The target was barstar, the barnase inhibitor, from Kribbella: MSYELVFWQQSASQTLDPESIYQELMDERGSVPGLNDIPVDAFLDALVASFPGASREANGASEWLTWVSPTQRAGLEVTWSRHHLRADCRGMSGDNMNRIVNVAIGLGCPLYDPQVGERFAFDGH

The starting design was a minibinder of 67 residues: DELRRRLEFLQRLYQYIQQYGPDSPEYQRGLDRFRREQDILREALRADPDASNEIRFQYYQLGLRFQ

Structure prediction before any mutation:
Amino acid sequence: MSYELVFWQQSASQTLDPESIYQELMDERGSVPGLNDIPVDAFLDALVASFPGASREANGASEWLTWVSPTQRAGLEVTWSRHHLRADCRGMSGDNMNRIVNVAIGLGCPLYDPQVGERFAFDGH
Amino acid sequence: DELRRRLEFLQRLYQYIQQYGPDSPEYQRGLDRFRREQDILREALRADPDASNEIRFQYYQLGLRFQ
Repeated sequence: MSYELVFWQQSASQTLDPESIYQELMDERGSVPGLNDIPVDAFLDALVASFPGASREANGASEWLTWVSPTQRAGLEVTWSRHHLRADCRGMSGDNMNRIVNVAIGLGCPLYDPQVGERFAFDGH
Repeated sequence: DELRRRLEFLQRLYQYIQQYGPDSPEYQRGLDRFRREQDILREALRADPDASNEIRFQYYQLGLRFQ
């Protein structure tokens, strides 16, 4: 079973609803007005630290991060742009998915969960 | 305030359940209670447009642990 988590950072000027932003990002338009550049390299470094054995892979112009658990029952595939990061989680526990989410929060990139259609932005905890 | 109290109860119930193995009666009774209280909190969150994003997010993350 797969579970998708998506992360982006909005500027104060962005007023579109989260589902509309998600659809724009998934339609490969590249840039969505009102989104900030996210710190992709820092995000990926934190994910590698959290999931030992994760590796960056490439095929031509495409690049992604992969991780497989030691038991091979869980897997993670990460793709990104300058405006978002998408984690495709296969067989991952809720604790592991929450680790991904907490890494993203620490980098200012709130979660959008397309399975429930909700974004979880914070105003400065 | 009511939402926070319900969320805190769910968090304590989660911790209680984790003391037991999944096959134990304490785990199963705790999980049944958790699901009933989770449903109550979900409906209370839907009914309250002023519920904070923090409470909604903590509810979300707790729910991921039981899916």

The site comprised a helical stretch of the target from G94 to I105, strand residues including Y3, L111 and D113, and a loop carrying F120, A121 and F122. The binder met it with helix 3, through N53, F57, Y60, Q61, L64 and R65. All structures and binding outcomes described here were computed, not measured.

Round 1 introduced Y60H+R65K. Binder Y60 had rested against target L111, D113 and F120 and hydrogen-bonded to D113, while R65 had formed a salt bridge with target D95. The variant's predicted affinity was lower than that of the starting design, which remained the current lead. No reliable model of the complex emerged. The smaller histidine may have fallen short of D113, but this round alone could not separate the two substitutions.

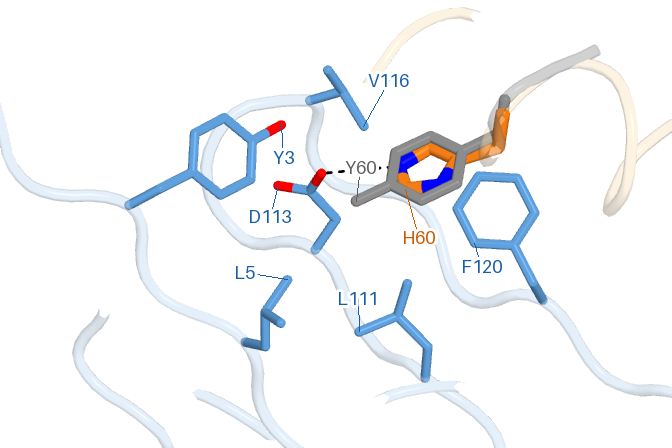
Y60H, with the old side chain in gray, the new one in orange and target residues, including L111, D113 and F120, in blue. The close-ups each come from a single predicted structure, whose polar contacts are dashed; a bond that most other predictions lack is treated as absent in the text.

Round 2 tested R65K alone, at the salt bridge to target D95. Relative to the current lead, the substitution was predicted to give an equivalent binder, and it was not kept. Lysine preserved the bridge, as its positive charge allowed. This pointed to Y60H as the likely cause of the loss in round 1.

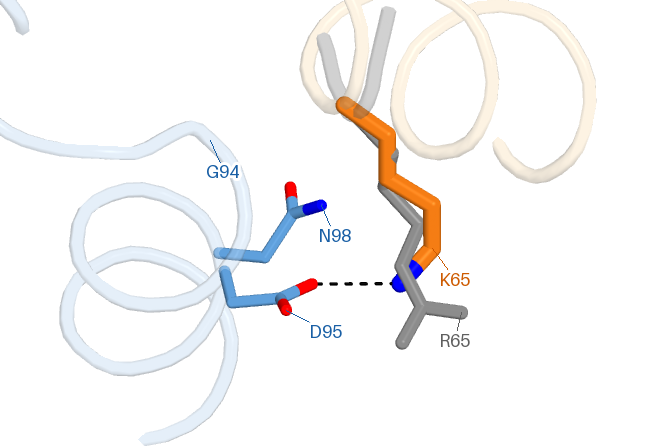
R65K beside target G94, D95 and N98.

In round 3, N53S replaced a binder asparagine that had hydrogen-bonded to the backbone of target A121. The variant was modelled to be about as good a binder as the current lead, which stayed in place. Serine gave up the hydrogen bond and lay against target F122, so one small contact may have offset the other.

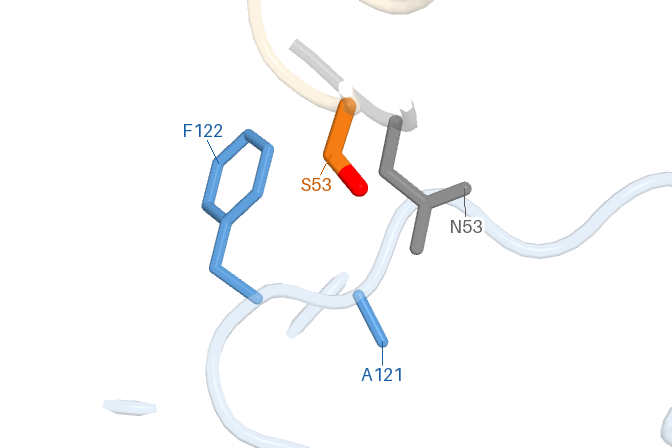
N53S beside target A121 and F122.

Round 4 made L64I, where the binder's leucine had nestled against target Y3, M97 and N98. This was computed to be an affinity-reducing change and was dropped. The variant could not be placed on the target with confidence. Because the two side chains match in size, shape was the likely cause: isoleucine branches next to the backbone, which alters its reach and suits a helix less well.

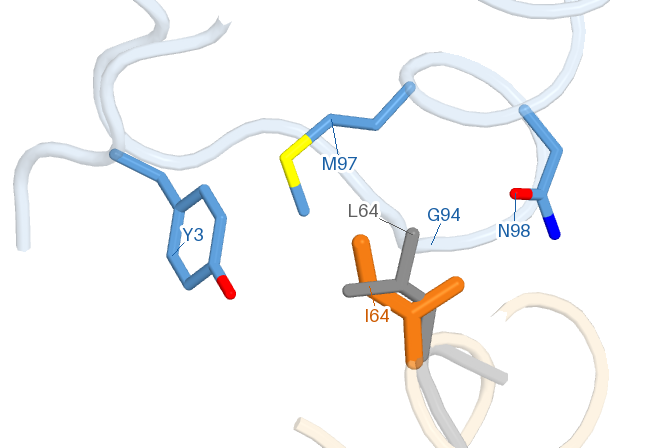
L64I among target Y3, G94, M97 and N98.

Round 5 removed two hydroxyl groups with Y14F+Y60F. Binder Y14, in helix 1, had only grazed target D95, whereas Y60 had hydrogen-bonded to target D113 while lying against L111 and F120. Predicted affinity fell below that of the current lead, and the pair was discarded. The bound arrangement was uncertain. Loss of the bond to D113 was a plausible explanation, although neither substitution was tested alone.

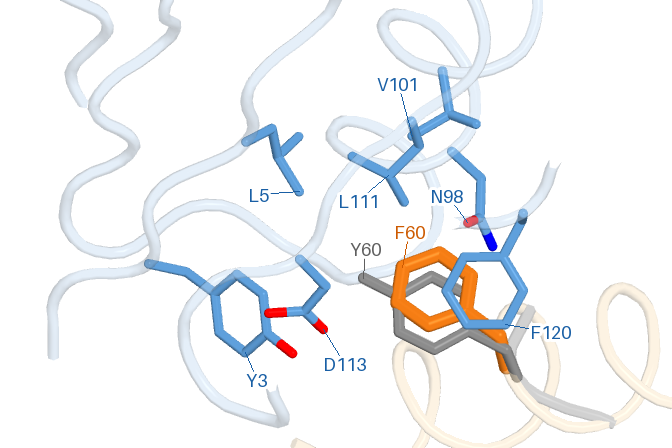
Y60F with nearby target residues, including L111, D113 and F120.

In round 6, F57L changed a binder residue that had sat on the hydrophobic patch of target V101, I105, F120 and F122. The substitution was predicted to make a better binder, and this variant became the current lead. Leucine lost V101 but kept the rest of the patch, while binder N53 now pressed against target A121 and binder R56 against target F120. The smaller side chain may have let the helix settle closer to the target's loop.

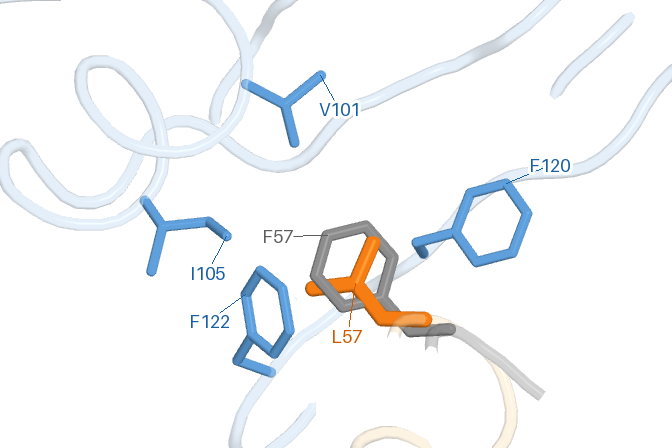
F57L against target V101, I105, F120 and F122.

Round 7 added Y60S to the F57L design, replacing the tyrosine that touched target L111, D113 and F120. The variant was a far worse binder than the current lead in the prediction and was rejected. Its contacts could not be assigned reliably. Serine has a hydroxyl, but it was presumably too short to reach D113 or to cover the hydrophobic surface under the ring.

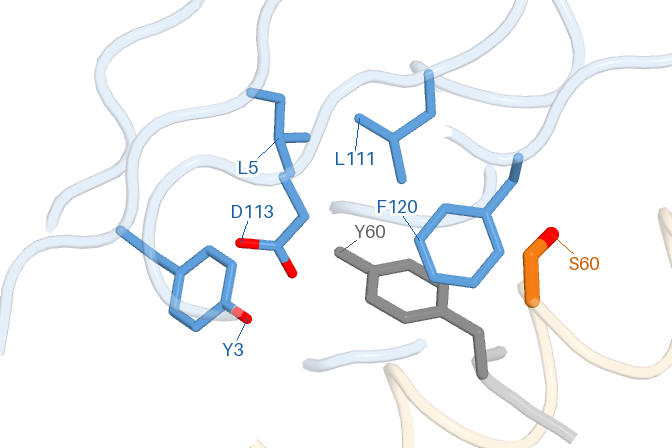
Y60S near target Y3, L5, L111, D113 and F120.

Round 8 tried Y60M at the same tyrosine, the hydrogen-bond partner of target D113. The change was computed to reduce affinity, and tyrosine stayed. There was no dependable structure to inspect. The loss was milder than with serine, perhaps because methionine could supply some hydrophobic bulk, though it offered neither a flat ring nor a hydroxyl.

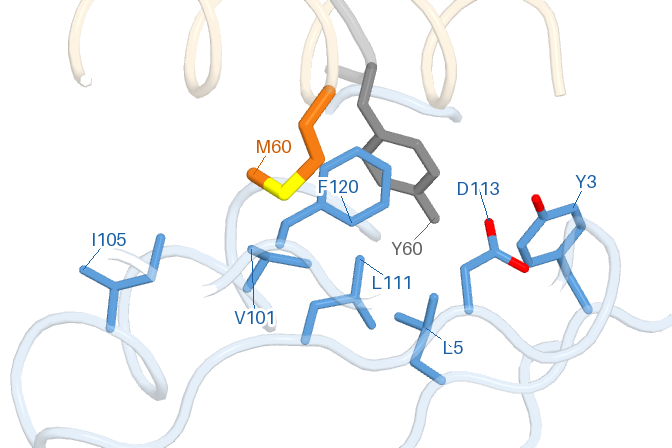
Y60M with surrounding target residues, including V101, L111, D113 and F120.

In round 9, L64Y replaced the binder leucine that, in the current lead, lay against target M97 and N98. The variant's predicted affinity was far lower, and it was set aside. No convincing bound position was found. Together with L64I, the result suggested a closely fitting space with little room for a large, rigid ring.

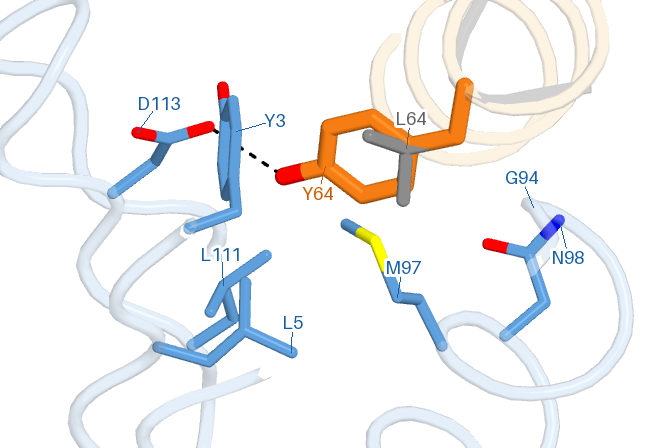
L64Y with surrounding target residues, including Y3, G94, M97 and N98.

Round 10 made Y60N, exchanging the ring that lay on target L111 and F120 and bonded to D113 for an amide. Relative to the current lead, this was predicted to make a far poorer binder, and it was not retained. The geometry of the complex was unresolved. Asparagine can donate hydrogen bonds, but like serine it probably lacked the necessary length and nonpolar surface.

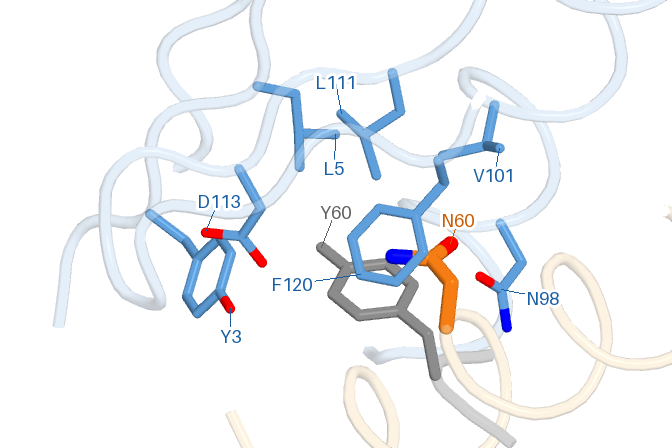
Y60N near target residues including L111, D113 and F120.

Round 11 combined L57Y+Y60H. Binder L57 had contacted target I105, F120 and F122, and Y60 had contacted target L111, D113 and F120. The variant was modelled as a worse binder than the current lead and was abandoned. It yielded no trustworthy interface. Since Y60H was already suspect from round 1, the result said little about tyrosine at position 57.

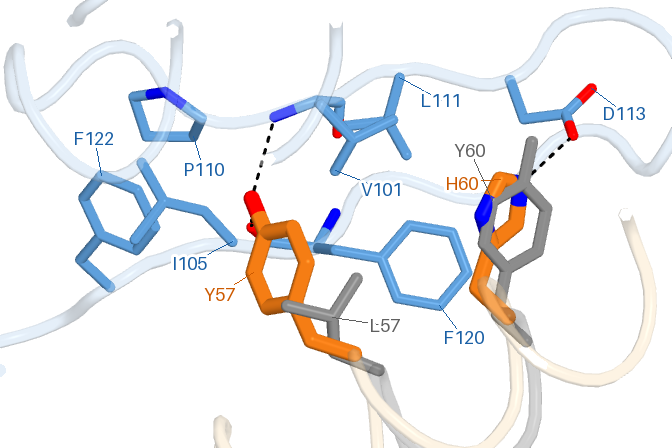
L57Y+Y60H with target residues including I105, L111, D113, F120 and F122.

Round 12 tested Q61L. The binder's glutamine had lain against target N98 and hydrogen-bonded to N98 and N102, with a backbone hydrogen bond to N98 as well. The substitution was computed to reduce affinity sharply, so glutamine was kept. The leucine's contacts remained uncertain. Although similar in size, leucine has no side-chain donor or acceptor, and it probably left the target's asparagines without a polar partner.

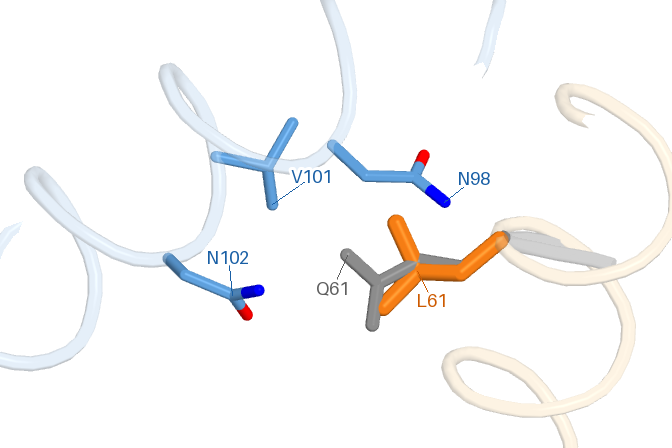
Q61L beside target N98, V101 and N102.

In round 13, L64T altered the binder leucine facing target M97 and N98. Predicted affinity was far below that of the current lead, which was unchanged. The complex could not be modelled with assurance. Threonine branches near the backbone like isoleucine but is also smaller and more polar, which may explain its larger penalty.

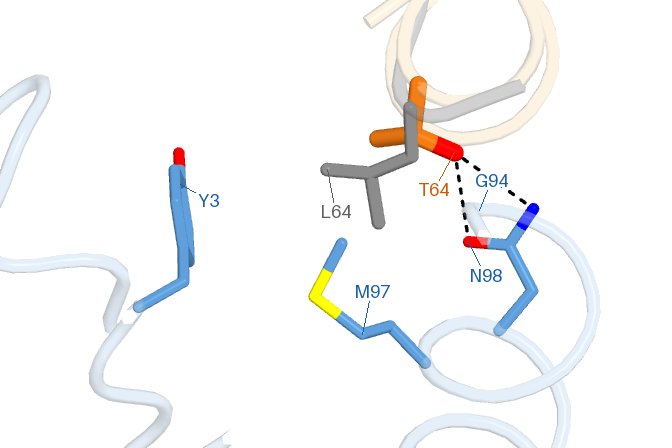
L64T among target Y3, G94, M97 and N98.

Round 14 introduced L3H+N53S. Binder L3, in helix 1, had made no lasting contact with the target, while N53 had touched target A121 and hydrogen-bonded to its backbone. The pair was predicted to make a better binder and joined F57L in the current lead. S53 kept the hydrogen bond and lay against target F122, H3 made no consistent contact, and binder R56 lost its contact with target F120. N53S had been neutral in round 3, before F57L, so the gain could have come from L3H, from serine in its new setting, or from both.

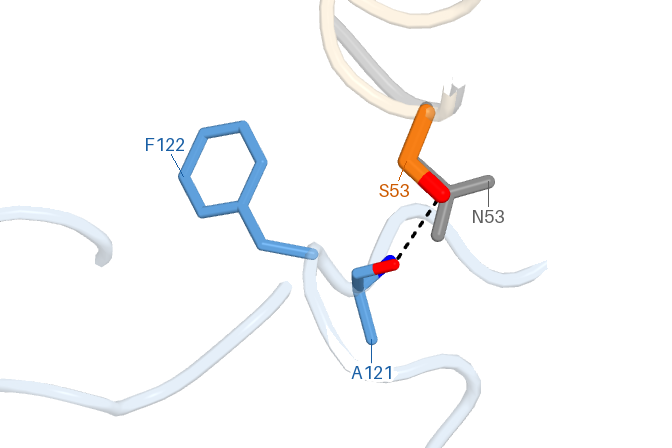
N53S next to target A121 and F122.

Round 15 made D32A in helix 2 of the binder, at a position with no persistent target contact. The variant was predicted to bind about as well as the current lead and was not adopted. Alanine did not engage the target either, which suggested that this charge mattered little to the interface.

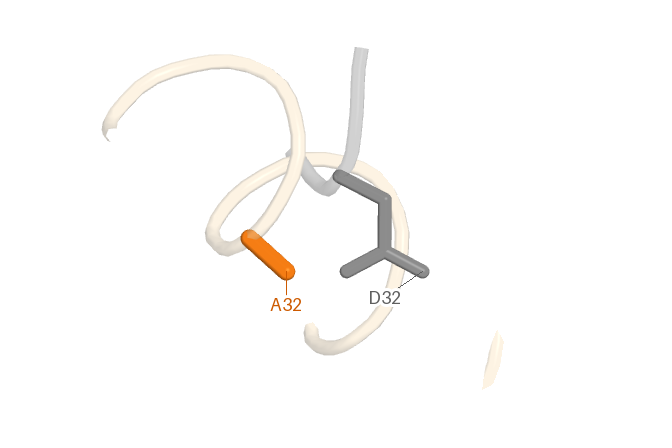
D32A, with no target residue close enough to be drawn.

In round 16, R65L replaced the binder arginine paired with target D95. The change was computed to be roughly neutral for affinity, and arginine stayed. Leucine rested against target G94 and D95, and binder Y14 gained a hydrogen bond to D95. These contacts may have compensated for the salt bridge, or the bridge may have contributed little to begin with.

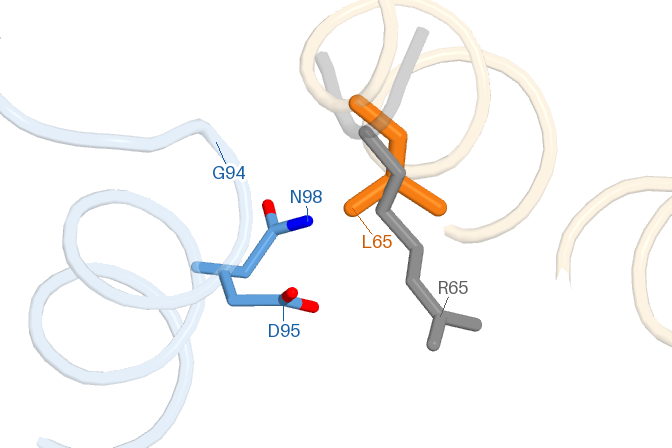
R65L beside target G94, D95 and N98.

Round 17 tested Y59V, at a position in the binder's helix 3 that had no stable contact with the target. The variant's predicted affinity was far higher than that of the current lead, which it replaced. V59 likewise made no regular contact, but binder R42, in helix 2, gained a salt bridge to target E118, and S53 lost its hydrogen bond to target A121. Contacts at position 59 did not explain the gain. One possibility was that the smaller side chain changed how the binder's helices sat together.

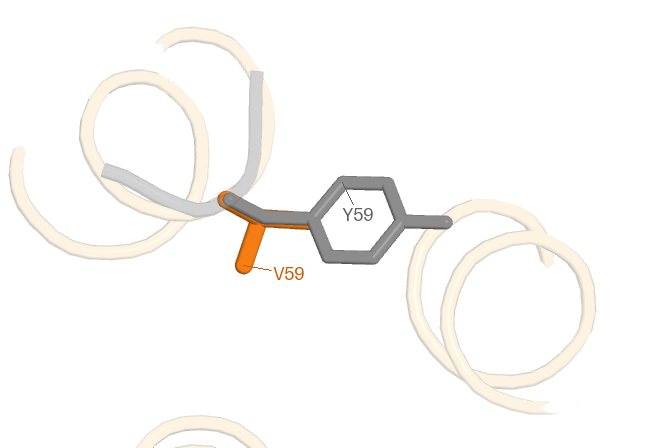
Y59V, with no target residue near enough to be shown.

The best design overall carried L3H+N53S+F57L+Y59V: DEHRRRLEFLQRLYQYIQQYGPDSPEYQRGLDRFRREQDILREALRADPDASSEIRLQVYQLGLRFQ

It was predicted to bind far better than the starting design, and its interface was modelled with confidence. Binder L57, Y60, Q61, L64 and R65 formed the main contact strip along helix 3. They were supported by R42, paired with target E118, and by binder Q67, which lay against target Y3 and M97.

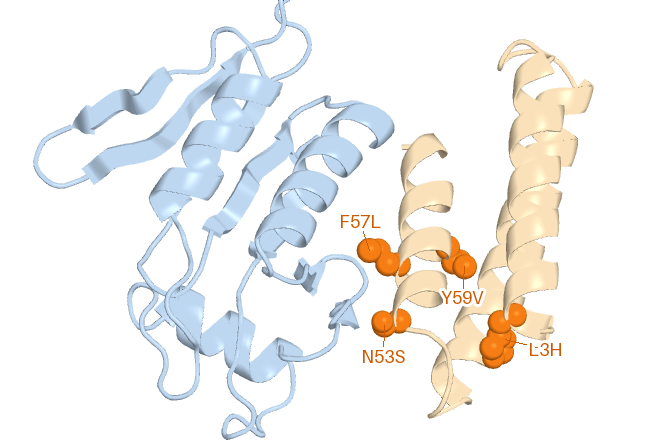
The whole final complex, with the target in pale blue, the binder in pale orange and the side chains that differ from the start as orange spheres.

Against this target, the predictions favored a helix anchored by binder positions 57, 60, 61 and 64. Position 60 called for tyrosine, whose ring covered target L111 and F120 while its hydroxyl reached D113. Position 61 favored glutamine, a polar partner for target N98 and N102. Leucine suited position 64, against target Y3, M97 and N98, and it was also preferred to phenylalanine at position 57, over target I105 and F120. Position 65 accepted arginine, lysine or leucine, and position 53 accepted asparagine or serine. Away from the contact face, valine was strongly favored over tyrosine at position 59. The substitutions to avoid, according to the predictions, were replacements of Y60, especially short polar ones, a nonpolar residue such as leucine at 61, and β-branched or bulky aromatic side chains at 64.